Editing a nanobody against a MerR family regulator

The target was a MerR family transcriptional regulator from Actinomycetes.

Target sequence: MSLSSVTFPGAGSFPFGPDEALFPISAVTELTGIAAHTLRGYERAGLLRPARTDGGMRLYSSNDLAVVRRAAALSGEGVNLAGIRRILALEAEVAALQGQIDALRLKLSGH

Starting nanobody, numbered sequentially along the chain: QVQLVESGGGSVQAGGSLRLSCAASGSVLKILSMGWYRQAPGKQRELVAAITYFGSTKYADFVKGRFTISRDNAKNTVYLQMNSLKPEDTAVYYCKATALLRRGGYVIEDYWGQGTQVTVSS

This is the structural model for those sequences.
Amino acid sequence: MSLSSVTFPGAGSFPFGPDEALFPISAVTELTGIAAHTLRGYERAGLLRPARTDGGMRLYSSNDLAVVRRAAALSGEGVNLAGIRRILALEAEVAALQGQIDALRLKLSGH
Amino acid sequence: QVQLVESGGGSVQAGGSLRLSCAASGSVLKILSMGWYRQAPGKQRELVAAITYFGSTKYADFVKGRFTISRDNAKNTVYLQMNSLKPEDTAVYYCKATALLRRGGYVIEDYWGQGTQVTVSS
């Protein structure tokens, strides 16, 4: 299982990290095909916590777009919103545990 | 589809200032970010400063507060104010824009300017 993100041209050349707030909601709907009301529903369900401008406009990151795309794919498989939230949380936990395993393996190989 | 025109380069003495401009034109839905990169002879192109459409900035460590990036979104133009210039700042400075475009579907693409020479003499 993996989360997909927005692909920027030029490998590794984009200077901002994947959590940088870049996209207003209109750009997210254009890039993902997901309606604005669905995106707001994802936020209410706790799947997203977009940043806000001083004027209150939602701003999404590349990581937020990856969550949106993953949530929409799961919805298309017939998973309801509660299930999507649980699957995303489990996928995040697996990724964190894999990172811990990788760090421990590196430490052990240094012996 | 997007053209970037840099201006403002030139020669100055150490301690001097220059202001670079880069205007983006062409068929684009939104410029997501713009920035400046530089390349000295025999070296790799490196980030100097970048700014998002909504004003977040990033500076290379070597800038150390000497340069300020700013934007005018209505004109799709980015500026780099360079103060306290040093000979090691001598390079070709390139503007880059990362843009959202419609090309059948929606895509994100990078565009580069032709570069403007900055020369700082001691």

All structures and binding effects described here were predicted, and none were measured.

The first round made K30M/F54G. The binder's Lys30, in CDR1, lay against the target's Pro24, while Phe54 in CDR2 touched the target's Pro24, Thr53, Met57 and Leu59. Computed binding went up, and both edits were kept. Met30 still met Pro24, but Gly54 only grazed Leu59. Methionine may suit the nonpolar proline better than lysine, or glycine may have relaxed the loop; the lost contacts alone did not explain the gain.

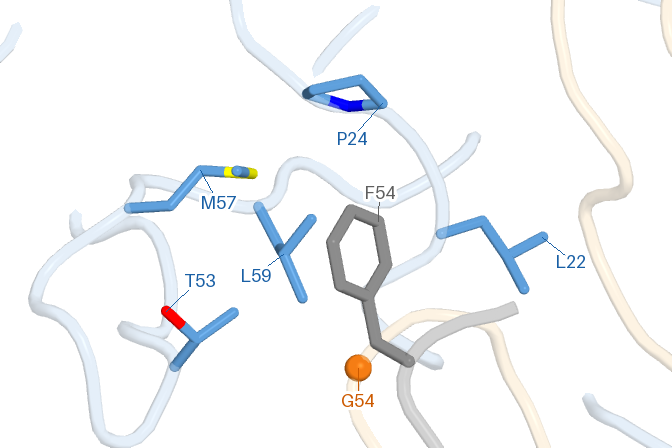
F54G near the target's Pro24, Met57 and Leu59, with the old side chain in gray, the new one in orange and target residues in blue. Throughout, dashed lines are the polar contacts of just the one model drawn; some don't hold up in repeat predictions, and the text doesn't count them.

Round two tried T52R/T57Y/I108V. In CDR2, Thr52 sat against the target's Phe16, Glu20 and Leu22, and Thr57 brushed Phe16. Ile108 in CDR3 met the target's Val6, Phe8, Pro9 and Phe23. The edits were expected to reduce affinity greatly and were dropped. No reliable complex emerged, though a long, charged arginine may have been hard to fit in the threonine's place.

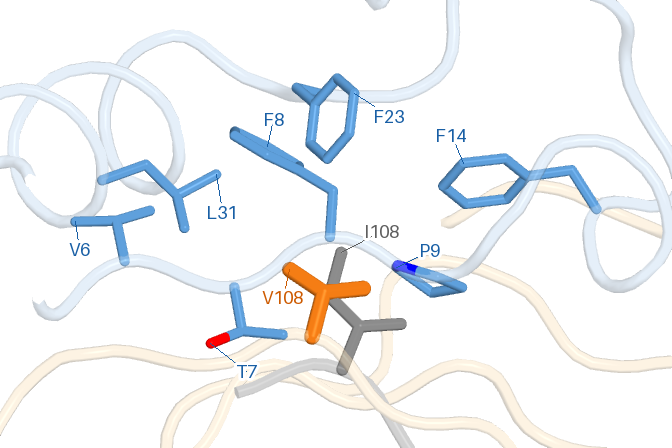
I108V with the target's Val6, Phe8, Pro9 and Phe23.

Next came I51F/S56M/T98Y. Ile51 lightly touched the target's Phe16, Ser56 hydrogen-bonded to its Glu20, and Thr98 in CDR3 rested on its Phe8 and Phe14. Computed binding fell sharply, and the edits were discarded. The binder's placement became uncertain. All three side chains had grown, so crowding was a possible cause.

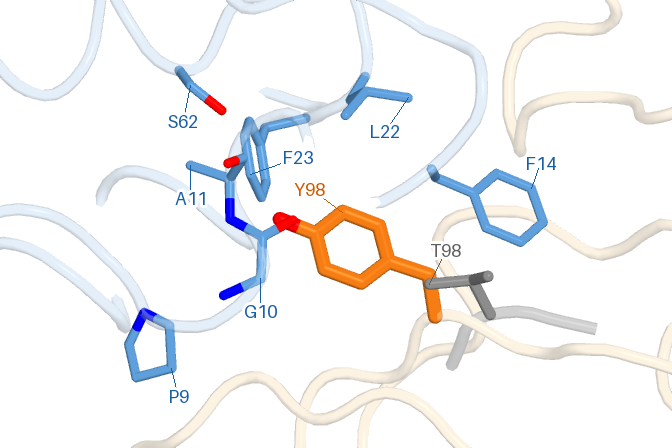
T98Y near the target's Phe14, Leu22 and Phe23.

T52N/T98V changed the threonine beside the target's Phe16, Glu20 and Leu22 and the one beside its Phe8 and Phe14. The pair was expected to reduce affinity and was set aside. Asn52 hydrogen-bonded to the backbone of the target's Ala21, and the binder's Lys58 gained a salt bridge to Glu20, but Ser56 lost its bond to that glutamate. Val98 kept only Phe14. The losses may have outweighed the gains.

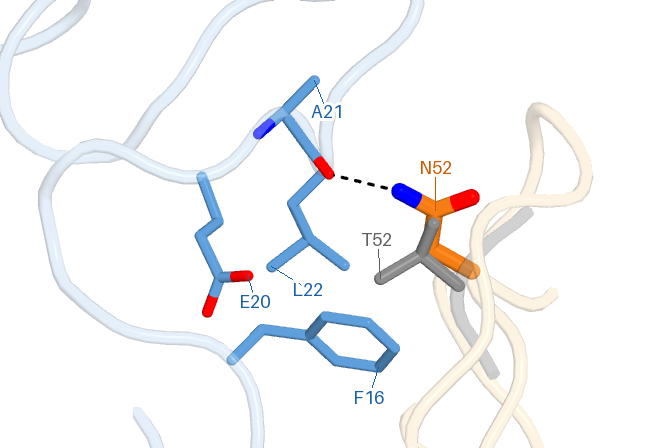
T52N among the target's Phe16, Glu20, Ala21 and Leu22.

In round five the edits were S33D/L100D/Y106R. Ser33 in CDR1 touched the target's Phe14 and Phe16. In CDR3, Leu100 skimmed the target's Ala27 and Leu31, and Tyr106 lay along Glu30 and Leu31, hydrogen-bonding to the glutamate. Computed binding went far down, so none was kept. There was no dependable structure to inspect, but placing aspartates against nonpolar groups generally carries a cost, because the charge must shed water.

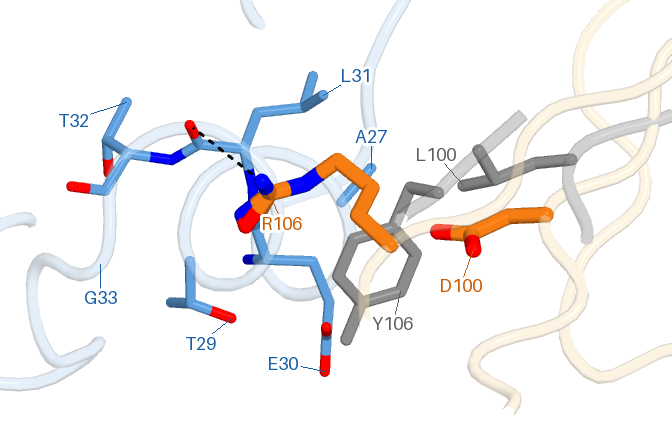
Y106R and L100D near the target's Ala27, Glu30 and Leu31.

Round six combined T52N/G104S/I108V. Thr52 touched the target's Phe16, Glu20 and Leu22, Gly104 had no lasting partner, and Ile108 met the target's Val6, Phe8, Pro9 and Phe23. This combination was expected to enhance affinity and became the best design so far. Asn52 again bonded to the Ala21 backbone, this time keeping Leu22 as well as Phe16. Ser104 stayed clear of the target, and Val108 moved to its Leu3 and Val6. The binder's Leu29, Met30 and Leu32 gained contact with the target's Glu30, Phe23 and Leu22, respectively. Since T52N and I108V had each appeared in a losing variant, their value probably depended on the accompanying edits.

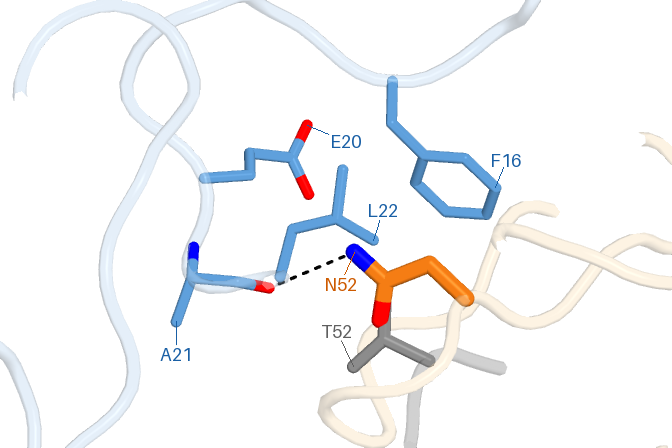
T52N with the target's Phe16, Ala21 and Leu22.

L32Y/K58F/L100F followed. Leu32 nestled against the target's Phe14, Leu22 and Phe23, and Leu100 against its Leu31. Lys58 lay across the target's Pro15 and Phe16 and formed a salt bridge with Glu20. A large drop in computed binding ruled the set out. Tyr32 reached Pro9 but left Phe14 and Leu22, Phe100 kept Leu31, and Phe58 held only Pro15. A ring could not replace lysine's pairing of a greasy stem with a charged tip, which likely contributed.

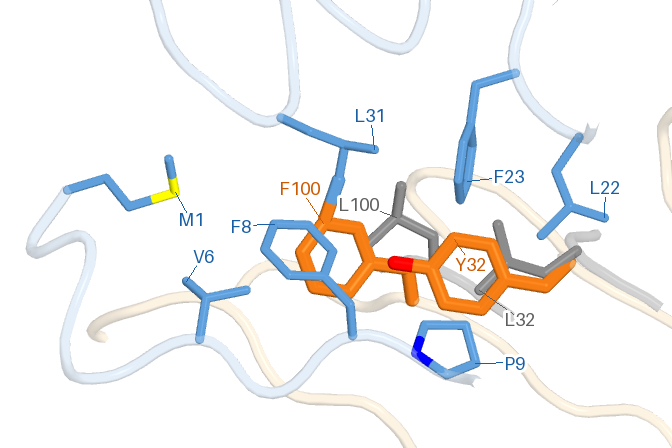
L32Y and L100F near the target's Pro9, Leu22, Phe23 and Leu31.

The eighth round tested N52D/K58R. Asn52 bonded to the target's Ala21 backbone beside Phe16 and Leu22, and Lys58 paired with its Glu20. These modest-looking swaps were expected to reduce affinity severely and were rejected. The complex could not be modelled with confidence. Aspartate lacks asparagine's hydrogen-bond donor and would put negative charge near Glu20, while arginine's broader tip might also have fitted poorly.

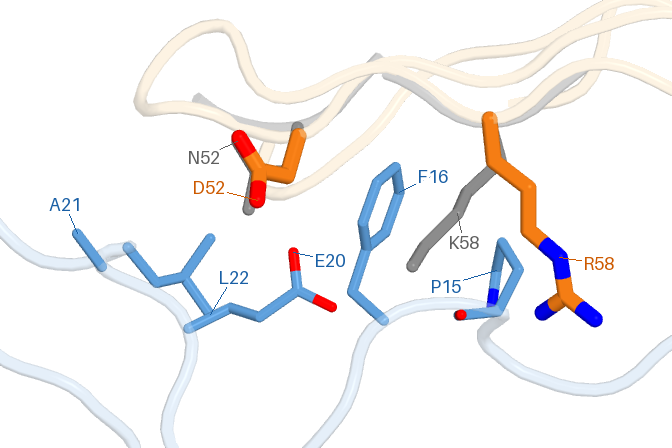
K58R and N52D near the target's Phe16, Glu20 and Ala21, with the variant laid onto the earlier design's pose.

Then came G54F/L101R/V108L. Gly54 grazed the target's Ala21, Leu22 and Leu59, Leu101 made no regular contact, and Val108 touched the target's Leu3 and Val6. Computed binding went down steeply, and the edits were abandoned. The binder shifted, with Phe54 against the target's Ala21, Ala51, Arg52 and Leu59, Leu108 against its Phe8 and Leu22, and Arg101 unengaged. The binder's Met30 lost Phe23 and Pro24, suggesting that the added bulk displaced useful contacts.

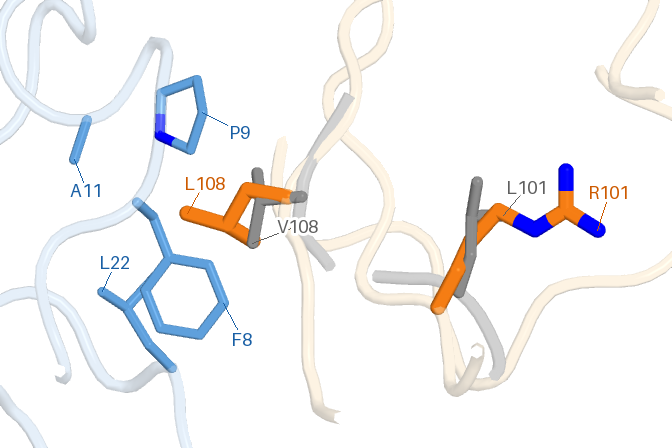
V108L and L101R with the target's Phe8 and Leu22, the old binder laid onto the new pose.

Round ten made L32V/R102Y/Y106F. Leu32 touched the target's Phe14, Leu22 and Phe23. Arg102 formed a salt bridge with the target's Glu30, and Tyr106 hydrogen-bonded to the same residue. The changes were expected to reduce affinity substantially and were not retained. Val32 traded Phe23 for Phe8, Tyr102 came away from the target, and Phe106 stayed close without a hydroxyl to bond. Depriving Glu30 of both polar partners was a likely cause.

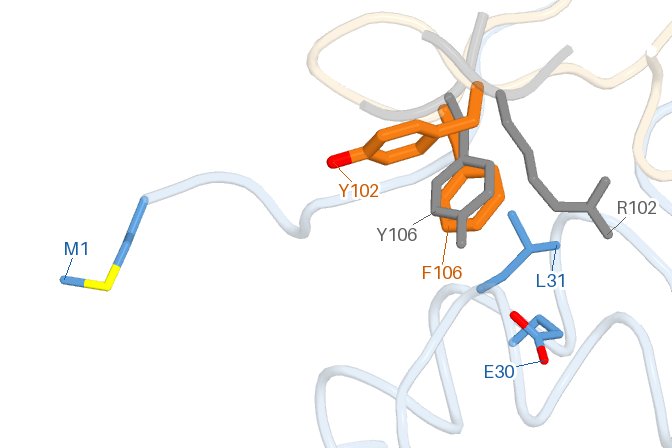
Y106F and R102Y near the target's Glu30 and Leu31.

G54L/S56P/R102L altered the glycine near the target's Leu59, the serine bonded to its Glu20 and the arginine paired with its Glu30. Computed binding plunged, and the best design so far stood. No trustworthy arrangement was found. Leucine could not form the salt bridge, and filling position 54 while adding a rigid proline may have distorted CDR2.

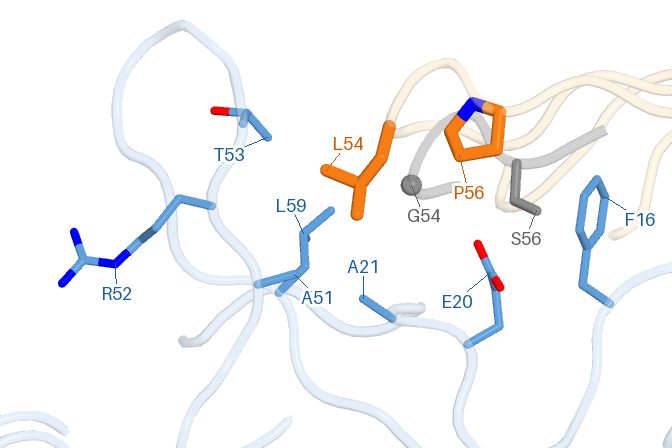
G54L and S56P near the target's Phe16, Glu20 and Leu59.

The twelfth round introduced S56V/V108E. Ser56 touched the target's Phe16 and hydrogen-bonded to Glu20, while Val108 met its Leu3 and Val6. Computed binding went up, and both edits were carried forward. Val56 rested against Phe16 and Glu20 without the hydrogen bond, and Glu108 had no persistent target contact. In the binder's framework, Tyr37 gained the target's Phe14, and Leu47 gained Phe14 and Pro15. Closer nonpolar packing along this target loop may have more than repaid the losses.

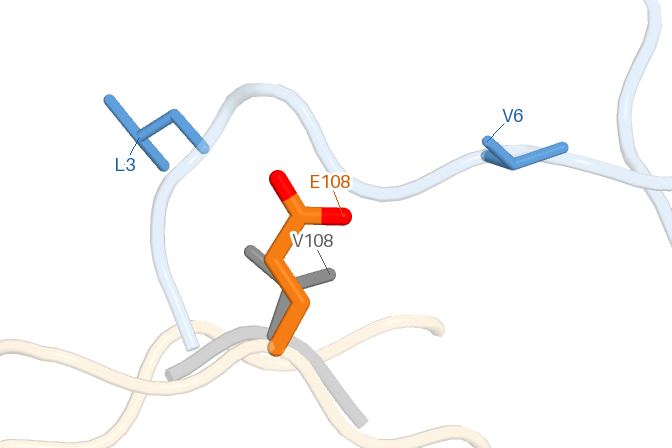
V108E with the target's Leu3 and Val6.

S33L/V107W came next. Ser33 sat against the target's Phe14 and Phe16, and Val107 was not steadily engaged. The pair was expected to reduce affinity markedly and was dropped. Leu33 additionally reached the target's Leu22, but the binder's Asn52 and Tyr53 lost that residue, and Met30 lost Phe23. Trp107 found no partner. The larger leucine seemed to compete with its neighbors for space.

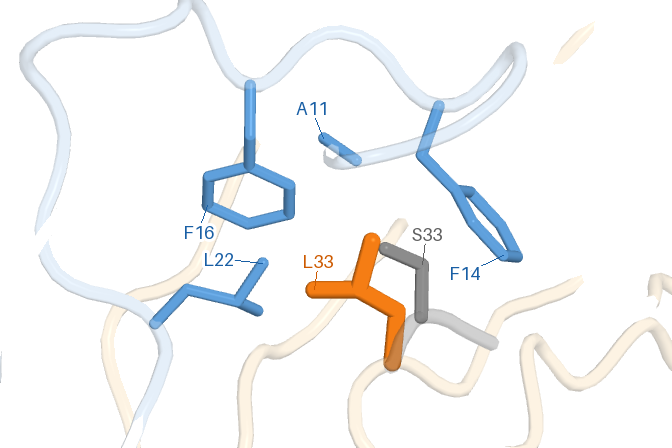
L33 in place of serine (S33L) among the target's Phe14, Phe16 and Leu22.

In round fourteen, L32F/G35Q replaced the leucine touching the target's Leu22 and Phe23 and a glycine that skimmed its Phe14. Computed binding went down a long way, and neither edit was kept. Phe32 held Phe23 and reached Pro9 and Gly10 but left Leu22. Gln35 bonded to the Phe14 backbone, yet the binder's Ser33, Tyr37 and Ala50 all lost Phe14. The new bond apparently did not make up for the disturbed packing.

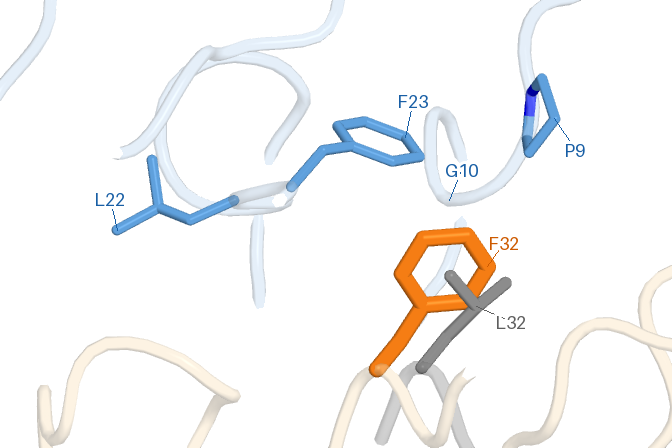
L32F near the target's Pro9, Gly10, Leu22 and Phe23.

Round fifteen tried K58N/Y106K. Lys58 covered the target's Pro15 and Phe16 and paired with Glu20, and Tyr106 engaged its Glu30 and Leu31. Affinity was expected to be much reduced, so the edits were discarded. Asn58 bonded to the Pro15 backbone but gave up Phe16 and the salt bridge. Lys106 failed to hold the target despite a charge opposite to that of Glu30, suggesting that tyrosine's shape mattered there.

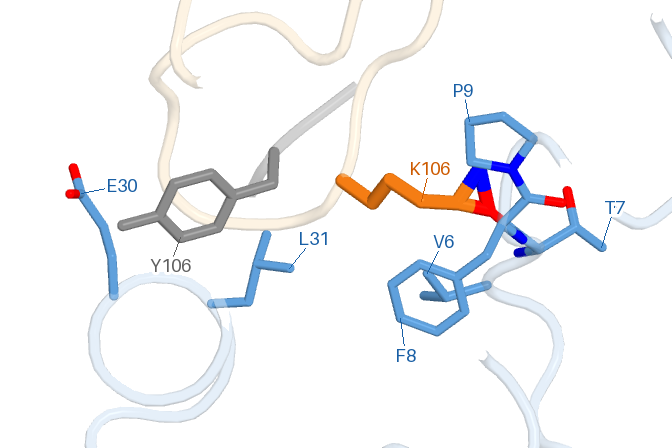
Y106K near the target's Glu30 and Leu31.

Y53L/T98F/G105M was the next set. Tyr53 leaned on the target's Leu22 and Pro24, Thr98 just reached its Phe14, and Gly105 had no stable contact. Computed binding dropped heavily, and the set was rejected. Phe98 met the target's Gly12 and Phe14, and Met105 remained free. Leu53 lost Pro24 and only brushed Leu22, Thr53 and Leu59 of the target. Losing tyrosine's broad face may have loosened this region, where the binder's Asn52 also let go of Leu22.

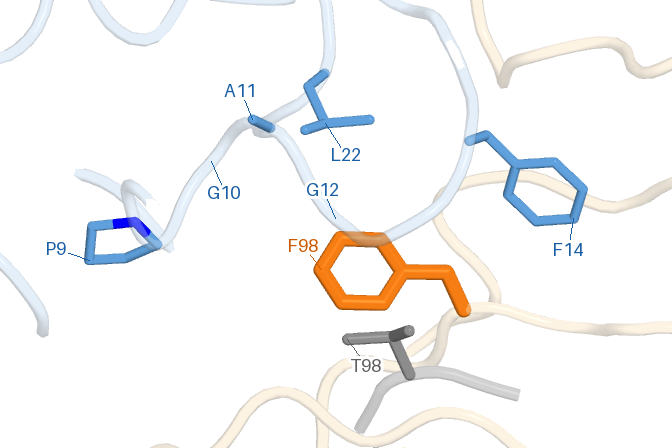
T98F near the target's Gly12 and Phe14.

The seventeenth round made N52S/Y106F, changing the asparagine bonded to the target's Ala21 backbone and the tyrosine bonded to its Glu30. This was expected to reduce affinity greatly and was not adopted. Ser52 preserved the backbone bond and contact with Phe16 and Leu22. Phe106 lost both the hydrogen bond and the target's Leu31, while the binder's Met30, Leu32 and Leu47 each lost a nonpolar partner. The missing hydroxyl was a suspect, though serine may also have unsettled the fit.

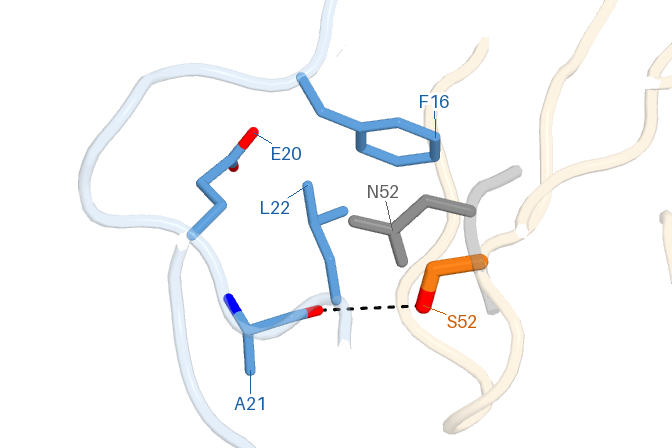
N52S with the target's Phe16, Ala21 and Leu22.

T98F/Y106F paired a change at Thr98, at the edge of the target's Phe14, with one at Tyr106, against its Glu30 and Leu31. Computed binding went down, and the pair was left behind. Phe98 made fuller contact with Phe14, and Phe106 kept both its neighbors. The only evident loss was the hydrogen bond to Glu30, again suggesting that the hydroxyl was useful.

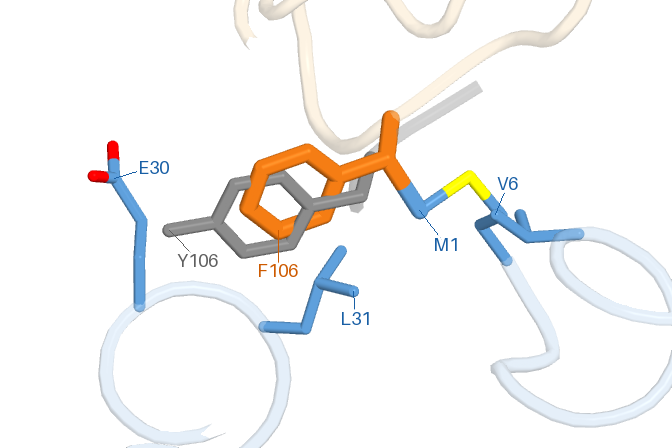
Y106F beside the target's Glu30 and Leu31.

Round nineteen tested A50W/G54W/Y106K. Ala50 sat against the target's Phe14 and Phe16, Gly54 hovered near its Ala21, Leu22 and Leu59, and Tyr106 bonded to its Glu30. The edits were expected to reduce affinity sharply and were dropped. The binder took a different position, with Trp50 at the target's Glu30, Trp54 among its Phe14, Leu31, Thr32, Leu65 and Arg69, and Lys106 grazing its Met57. The original fit probably had no room for the tryptophans.

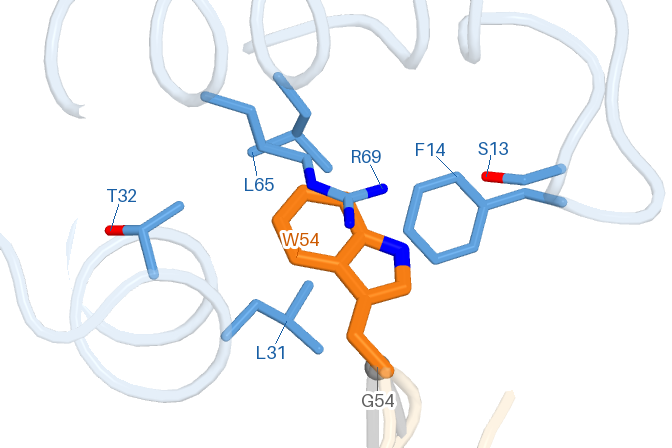
G54W among the target's Phe14, Leu31, Leu65 and Arg69, the old binder laid onto the new pose.

The best design overall came from round twelve and carried K30M/T52N/F54G/S56V/G104S/I108E relative to the start. Its computed binding was far higher than the starting nanobody's, and its interface was predicted with confidence.

Final sequence: QVQLVESGGGSVQAGGSLRLSCAASGSVLMILSMGWYRQAPGKQRELVAAINYGGVTKYADFVKGRFTISRDNAKNTVYLQMNSLKPEDTAVYYCKATALLRRSGYVEEDYWGQGTQVTVSS

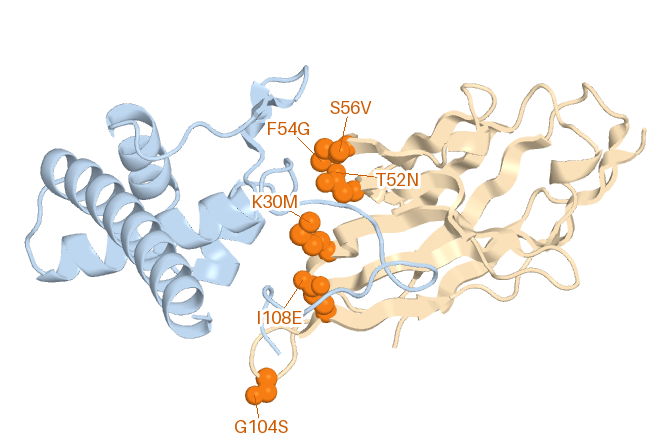
The whole final complex, with the target in pale blue, the binder in pale orange and the side chains that differ from the start as orange spheres.

The predictions favor a close, mostly nonpolar fit along the target's Phe14 to Pro24, though every round changed several residues and no edit was tested alone. The target's Phe14, Pro15 and Phe16 were best covered by small Ser33 and Ala50, compact Val56, and the framework's Tyr37 and Leu47. Its Leu22, Phe23 and Pro24 suited the binder's Met30, Leu32 and Tyr53, while its Leu31 met Leu29, Leu100 and Tyr106.

Around that core, the predictions favor well-placed polar partners: Lys58 for the target's Glu20, a neutral Asn52 for its Ala21 backbone, and both Arg102 and Tyr106 for its Glu30. Position 54 fared best as glycine, and position 108 did not need to touch the target. They argue against bulkier side chains at binder positions 32, 33, 35, 50 and 54, against aspartate beside the nonpolar patches or Glu20, and against giving up the salt bridges or the hydroxyl of Tyr106.